The starting design is a 121-residue nanobody set against the helices of an HPt domain-containing protein from Bacteroidota. All the structures and binding effects described here are computed, and none has been measured.

Target: MLDRVYDLIQLEELSGGDQDFISMMVDTFLEHTPGQLDELIKAQASNDMVTFGAISHKIKPNIDMFGIKKIIQDIRDLEQLGKAGQNNSELQTKLANVEAELIIAFEQLRQR

Starting binder: QLQLVESGGGLVQAGGSMRLSCAASGTDIIILMGWHRQAPGKQRELVARISDEKIYYDDSVKGRFTISRDNTKNTVYLQMNSLKVEDTAVYYCAAITIVIDPYGYQFYPYWGQGTQVTVSS

Numbering runs sequentially along each chain, without an antibody scheme. The binder's I31 and L32 (CDR1), S51 (CDR2) and I96 (CDR3) surround target F21. In CDR2, R49 and K54 pair with target D18, and K54 also with D20, while framework residues meet target E13 and L14. Further along CDR3, D101 forms a salt bridge with target K58, Y105 lies against target H32 and N62, and F107 covers target M25, T28, M65 and F66. Each mutant is built on the template, the best design so far.

## Mutant 1

Under I to R at position 31, D to Q at 101 and Y to F at 108, predicted binding is far worse. R31 and F108 keep their partners, target F21 and P61, but Q101 only hydrogen-bonds to target K58. Losing that salt bridge, or placing charge beside F21, may be costly.

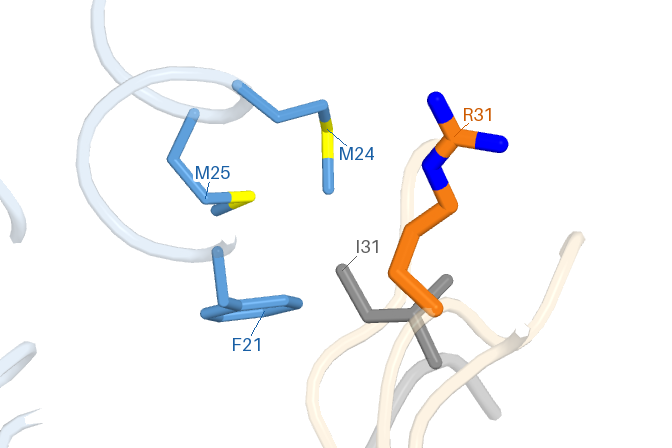
I to R at position 31, with the old side chain gray, the new one orange and target F21, M24 and M25 blue. These views use one predicted model apiece and draw its polar contacts as dashes; only those that persist from model to model count as bonds in the text.

## Mutant 2

Next to the template, the mutant with L to I at position 32, Y to S at 56, G to S at 104 and Q to Y at 106 is predicted to bind far worse. L32 originally touches target S15 and F21, and Q106 target K58 and P61. The mutant cannot be placed reliably, so the cause stays open.

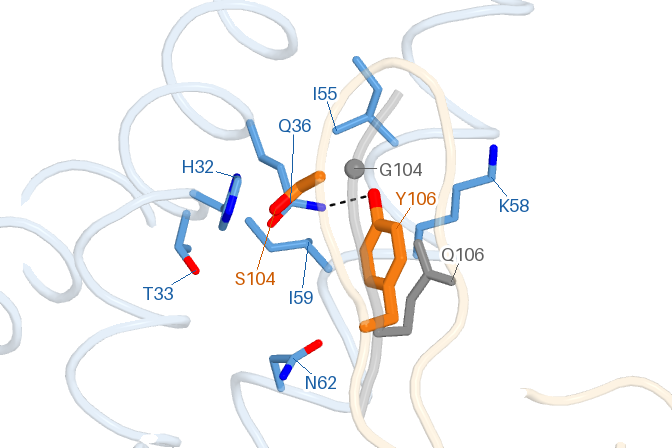
Q to Y at position 106 and G to S at 104, near target Q36, K58 and N62.

## Mutant 3

Modelled binding with I to Q at position 31, L to V at 32, S to F at 51 and Y to F at 105 worsens sharply. Q31 leaves target F21, V32 loses target S15, and F51 shifts to target M24. Lacking a hydroxyl, F105 gives up side-chain hydrogen bonds to target T33 and N62. Any of these could contribute.

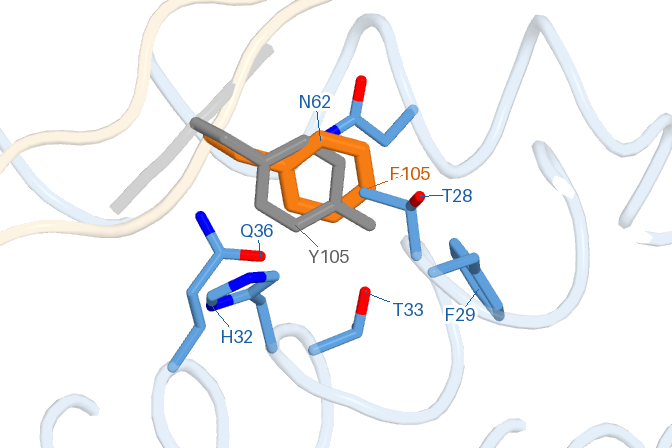
Y to F at position 105, near target H32, T33 and N62.

## Mutant 4

I to V at position 96 amounts to a large predicted setback. Isoleucine spans target L14 and F21, whereas valine, a carbon shorter, reaches only L14. Bridging both hydrophobic side chains seems to matter.

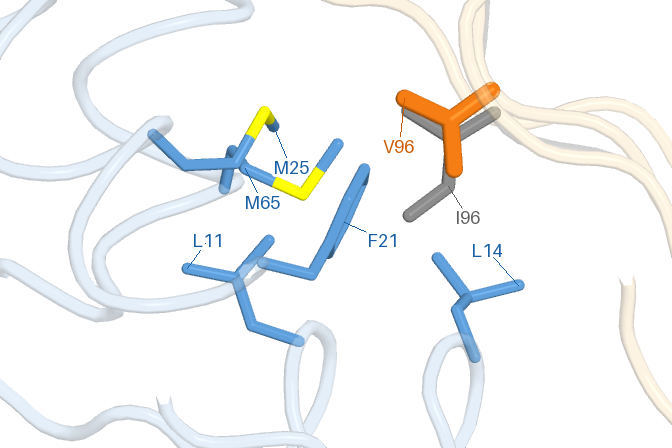
I to V at position 96, near target L14, F21 and M25.

## Mutant 5

When it comes to Y to K at position 108, computed binding gets worse. The tyrosine ring rests on target P61, which the flexible, charged lysine only grazes. Binder F107 also loses target M65, so looser packing is a plausible cause.

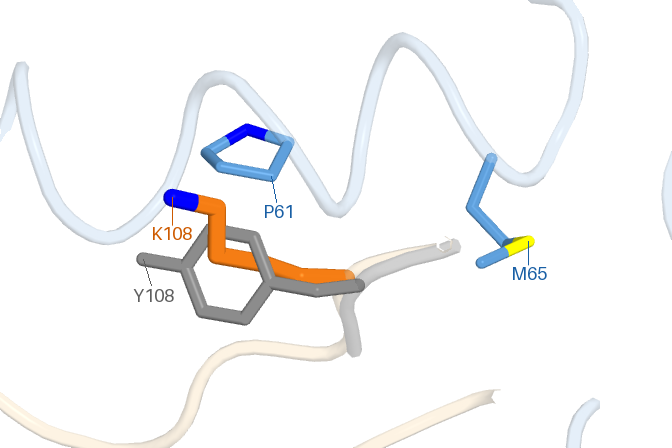
Y to K at position 108, near target P61 and M65.

## Mutant 6

Predicted binding under I to L at position 31, V to D at 99 and Y to N at 108 is improved. Where valine has no stable partner, D99 makes a salt bridge and a backbone hydrogen bond with target K58. L31 keeps target F21, and N108 only brushes target P61. The added charge pair is a likely benefit, though it is not tested alone. All three edits enter the template.

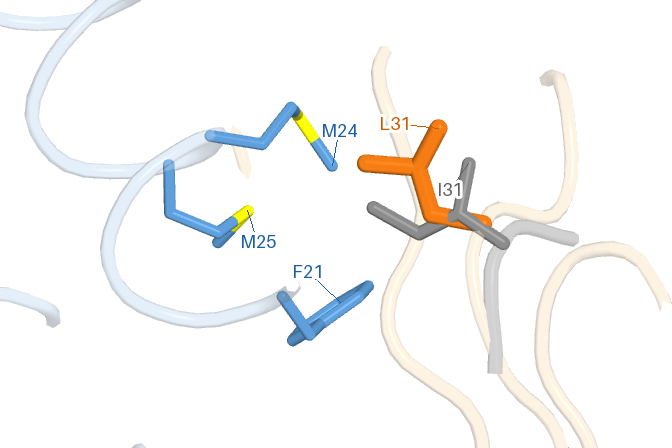
I to L at position 31, near target F21, M24 and M25.

## Mutant 7

Under Y to I at position 105, modelled binding is essentially unaffected. Isoleucine drops the side-chain hydrogen bonds to target T33 and N62, but keeps contact with H32 and backbone bonds to Q36 and N62. The ring appears dispensable here, although the template retains it.

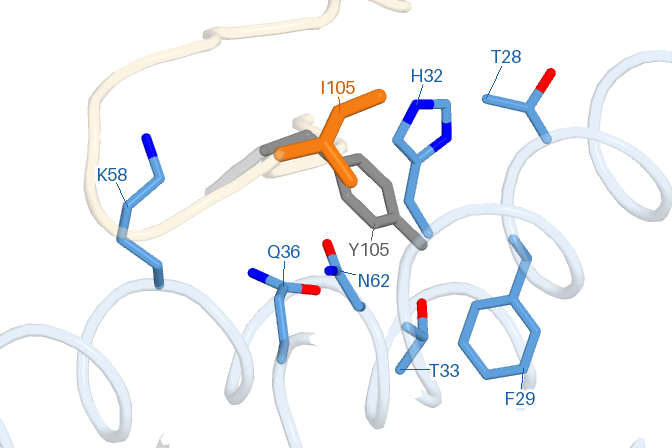
Y to I at position 105, near target H32, Q36 and N62.

## Mutant 8

Compared with the template, the mutant with I to L at position 96, D to Q at 101, Y to T at 105 and F to W at 107 is expected to bind far worse. The original residues hold target F21, K58, H32 and M25, among others. No dependable complex emerges to show which change does the harm.

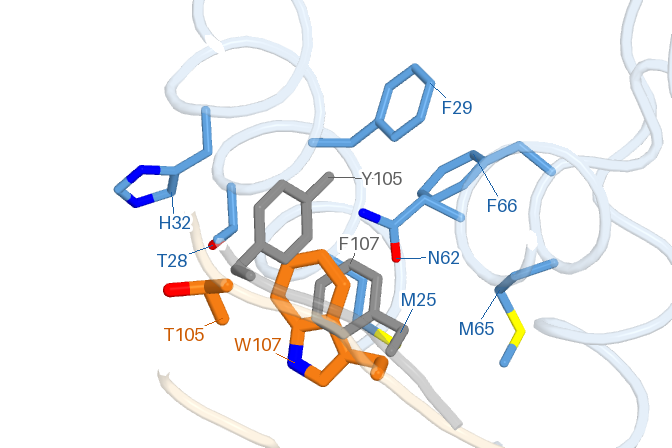
F to W at position 107 and Y to T at 105, near target M25, H32 and N62.

## Mutant 9

Computed binding with P to L at position 109 improves. Proline touches target M65, while leucine reaches target L14, probably extending the hydrophobic cover that binder I96 and W111 give it. L109 joins the template.

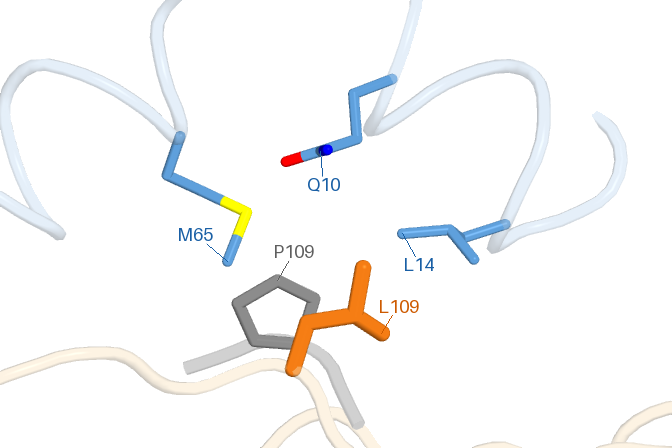
P to L at position 109, near target Q10, L14 and M65.

## Mutant 10

Together, I to K at position 100, Y to I at 105, Q to S at 106 and F to L at 107 make a predicted improvement. S106 adds a hydrogen bond to the backbone of target K58, a residue K100 hardly reaches. L107 keeps target M25 and trades T28, M65 and F66 for F29, while I105 retains its backbone bonds. Smaller side chains may seat the loop better. All four edits are carried forward.

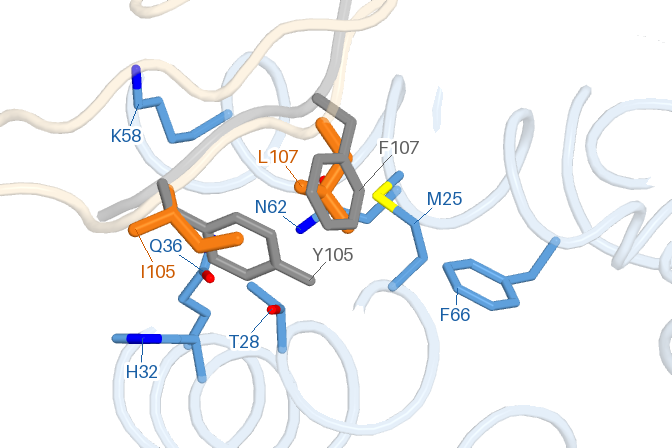
Y to I at position 105 and F to L at 107, near target M25, H32 and N62.

## Mutant 11

As for I to F at position 98, predicted binding stays about where it is. The ring turns a glancing contact with target T28 into steady packing, without evident benefit, and is not kept.

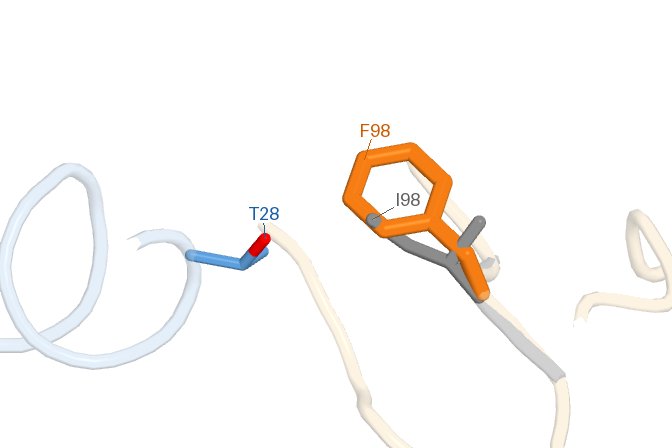
I to F at position 98, near target T28.

## Mutant 12

Modelled binding under Y to F at position 103, I to Y at 105, L to F at 107 and N to E at 108 is impaired. F103 and E108 keep their partners, and the rings at 105 and 107 between them regain target T28, M65 and F66. However, binder S106 loses its hydrogen bond to target K58, and L109 leaves target Q10. The bulk may displace its neighbours.

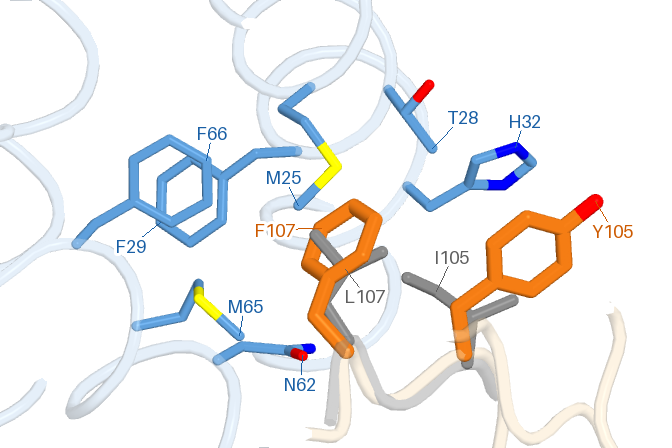
L to F at position 107 and I to Y at 105, near target T28, M65 and F66.

## Mutant 13

Under L to F at position 31, S to F at 51 and L to V at 109, computed binding is little changed. F31 adds target M24 and M25, F51 settles on target F21, and V109 adds target M65. Packing lost at target G16 and D18 may offset these gains. The template stands.

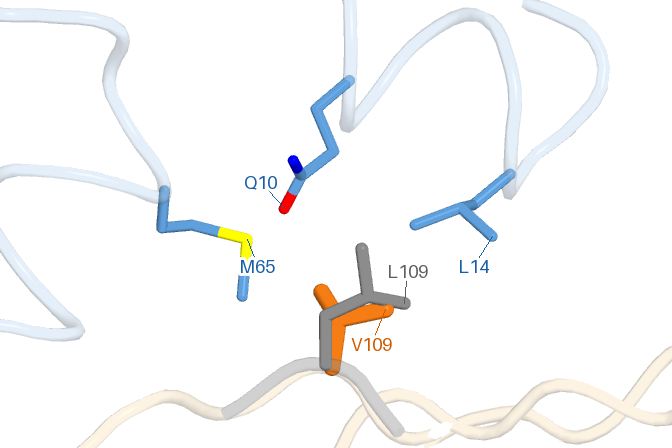
L to V at position 109, near target Q10, L14 and M65.

## Mutant 14

Beside the template, the mutant with D to T at position 99, G to I at 104 and L to F at 109 is predicted to bind far worse. It removes a charged partner of target K58 and enlarges residues near target Q36 and L14. Crowding is possible, but the modelled complex is too uncertain to show it.

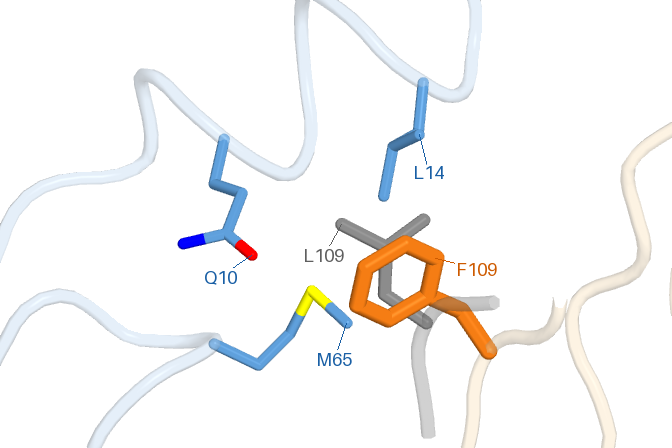
L to F at position 109, near target Q10, L14 and M65.

## Mutant 15

Expected binding with Y to L at position 56 roughly holds. Tyrosine leans on target G16 and leucine merely skims it, suggesting that this contact contributes little. The template keeps Y56.

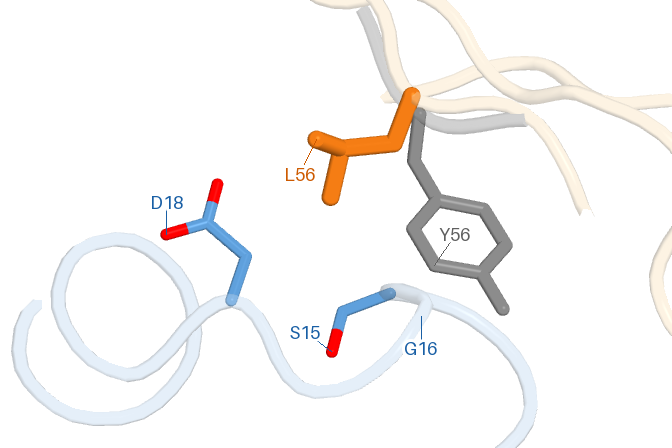
Y to L at position 56, near target S15, G16 and D18.

## Mutant 16

The combination of L to Y at position 31, D to Y at 99, D to Q at 101 and S to M at 106 is a large predicted setback. Both acids and the serine that hold target K58 disappear. That is a plausible cause, though there is no trustworthy structure to check it against.

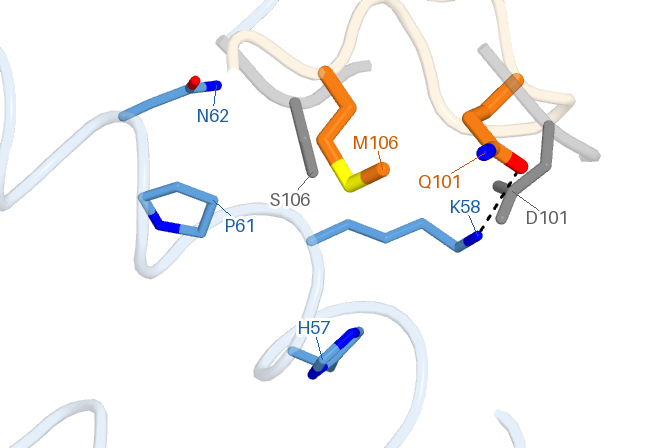
S to M at position 106 and D to Q at 101, near target K58 and P61.

## Mutant 17

Turning to I to Y at position 105, L to F at 107 and N to Q at 108, computed binding gets worse. Q108 stays on target P61, and the rings again recover target T28, M65 and F66, but binder S106 loses target P61 and L109 loses target Q10. As in mutant 12, the aromatic pair seems to gain contacts at its neighbours' expense.

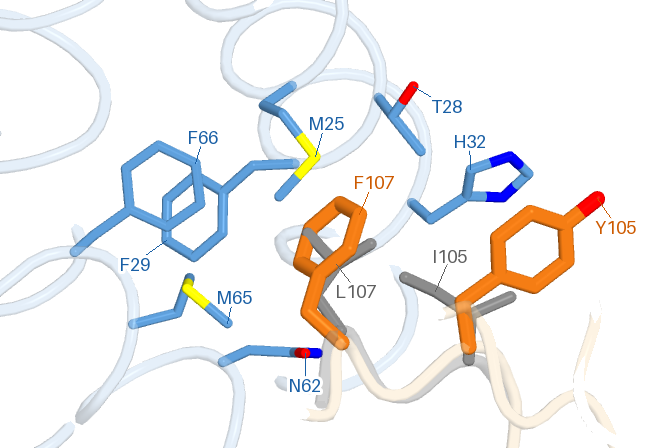
L to F at position 107 and I to Y at 105, near target M25, T28 and H32.

## Mutant 18

Predicted binding under Y to H at position 103 is largely preserved. The smaller ring releases target T51 but keeps A54 and I55, which apparently suffices. Y103 remains in the template.

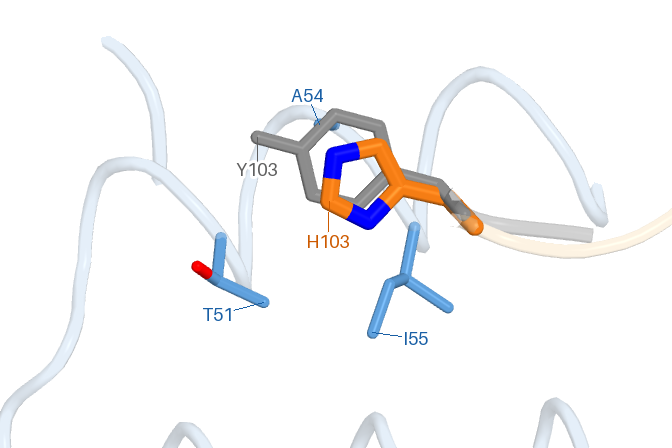
Y to H at position 103, near target T51, A54 and I55.

## Mutant 19

Under L to N at position 32, D to L at 99 and Y to S at 103, modelled binding is worse. N32 loses target S15, L99 cannot form the salt bridge to target K58, and S103 scarcely reaches target A54 and I55. Their separate costs are unknown.

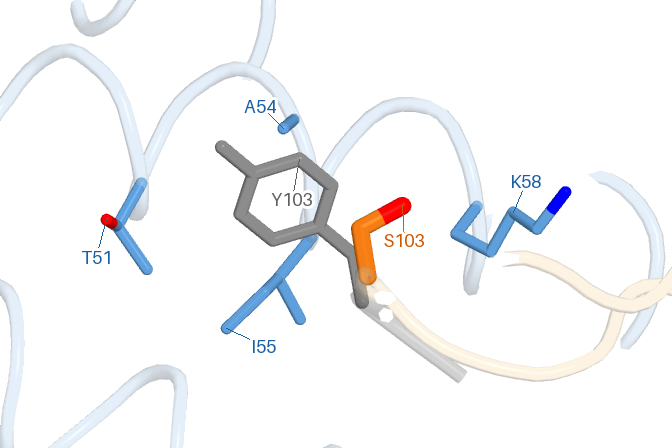
Y to S at position 103, near target A54, I55 and K58.

## The resulting design

Mutant 10, which includes the edits of mutants 6 and 9, is the best design overall and is predicted to bind far better than the start, with a confidently modelled interface.

Final binder: QLQLVESGGGLVQAGGSMRLSCAASGTDIILLMGWHRQAPGKQRELVARISDEKIYYDDSVKGRFTISRDNTKNTVYLQMNSLKVEDTAVYYCAAITIDKDPYGISLNLYWGQGTQVTVSS

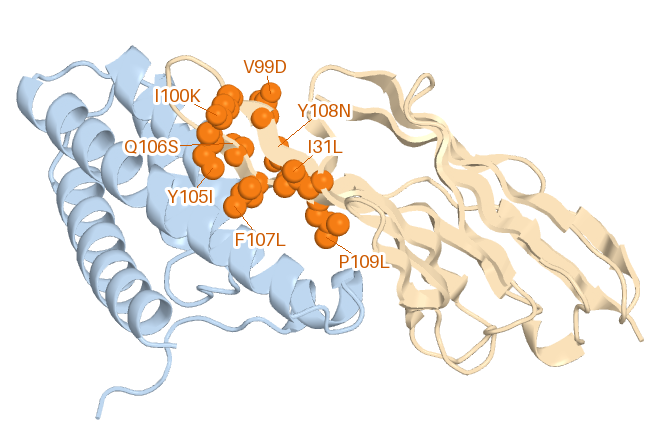
The final complex, with the target pale blue, the binder pale orange and side chains that differ from the start as orange spheres.

The predictions favor hydrophobic cover for target L14 and F21, supplied by binder L31, L32, I96 and L109. Single edits give the clearest evidence, supporting isoleucine over valine at 96 and leucine over proline at 109. The favored design also matches charges, with binder D99 and D101 around target K58, and the unvaried R49 and K54 facing the target's acidic D18 and D20.

Along CDR3, the models prefer the compact set I105, S106 and L107, with backbone hydrogen bonds to target Q36 and N62. Either tyrosine or histidine serves at 103, and positions 56 and 98 tolerate the changes tried.

The predictions argue against shortening I96, putting lysine at 108 or restoring both rings at 105 and 107. Every mutant that removes D99 or D101, or replaces L32, also fares worse, though always alongside other edits. Extra contact alone does not reliably improve predicted binding to this target.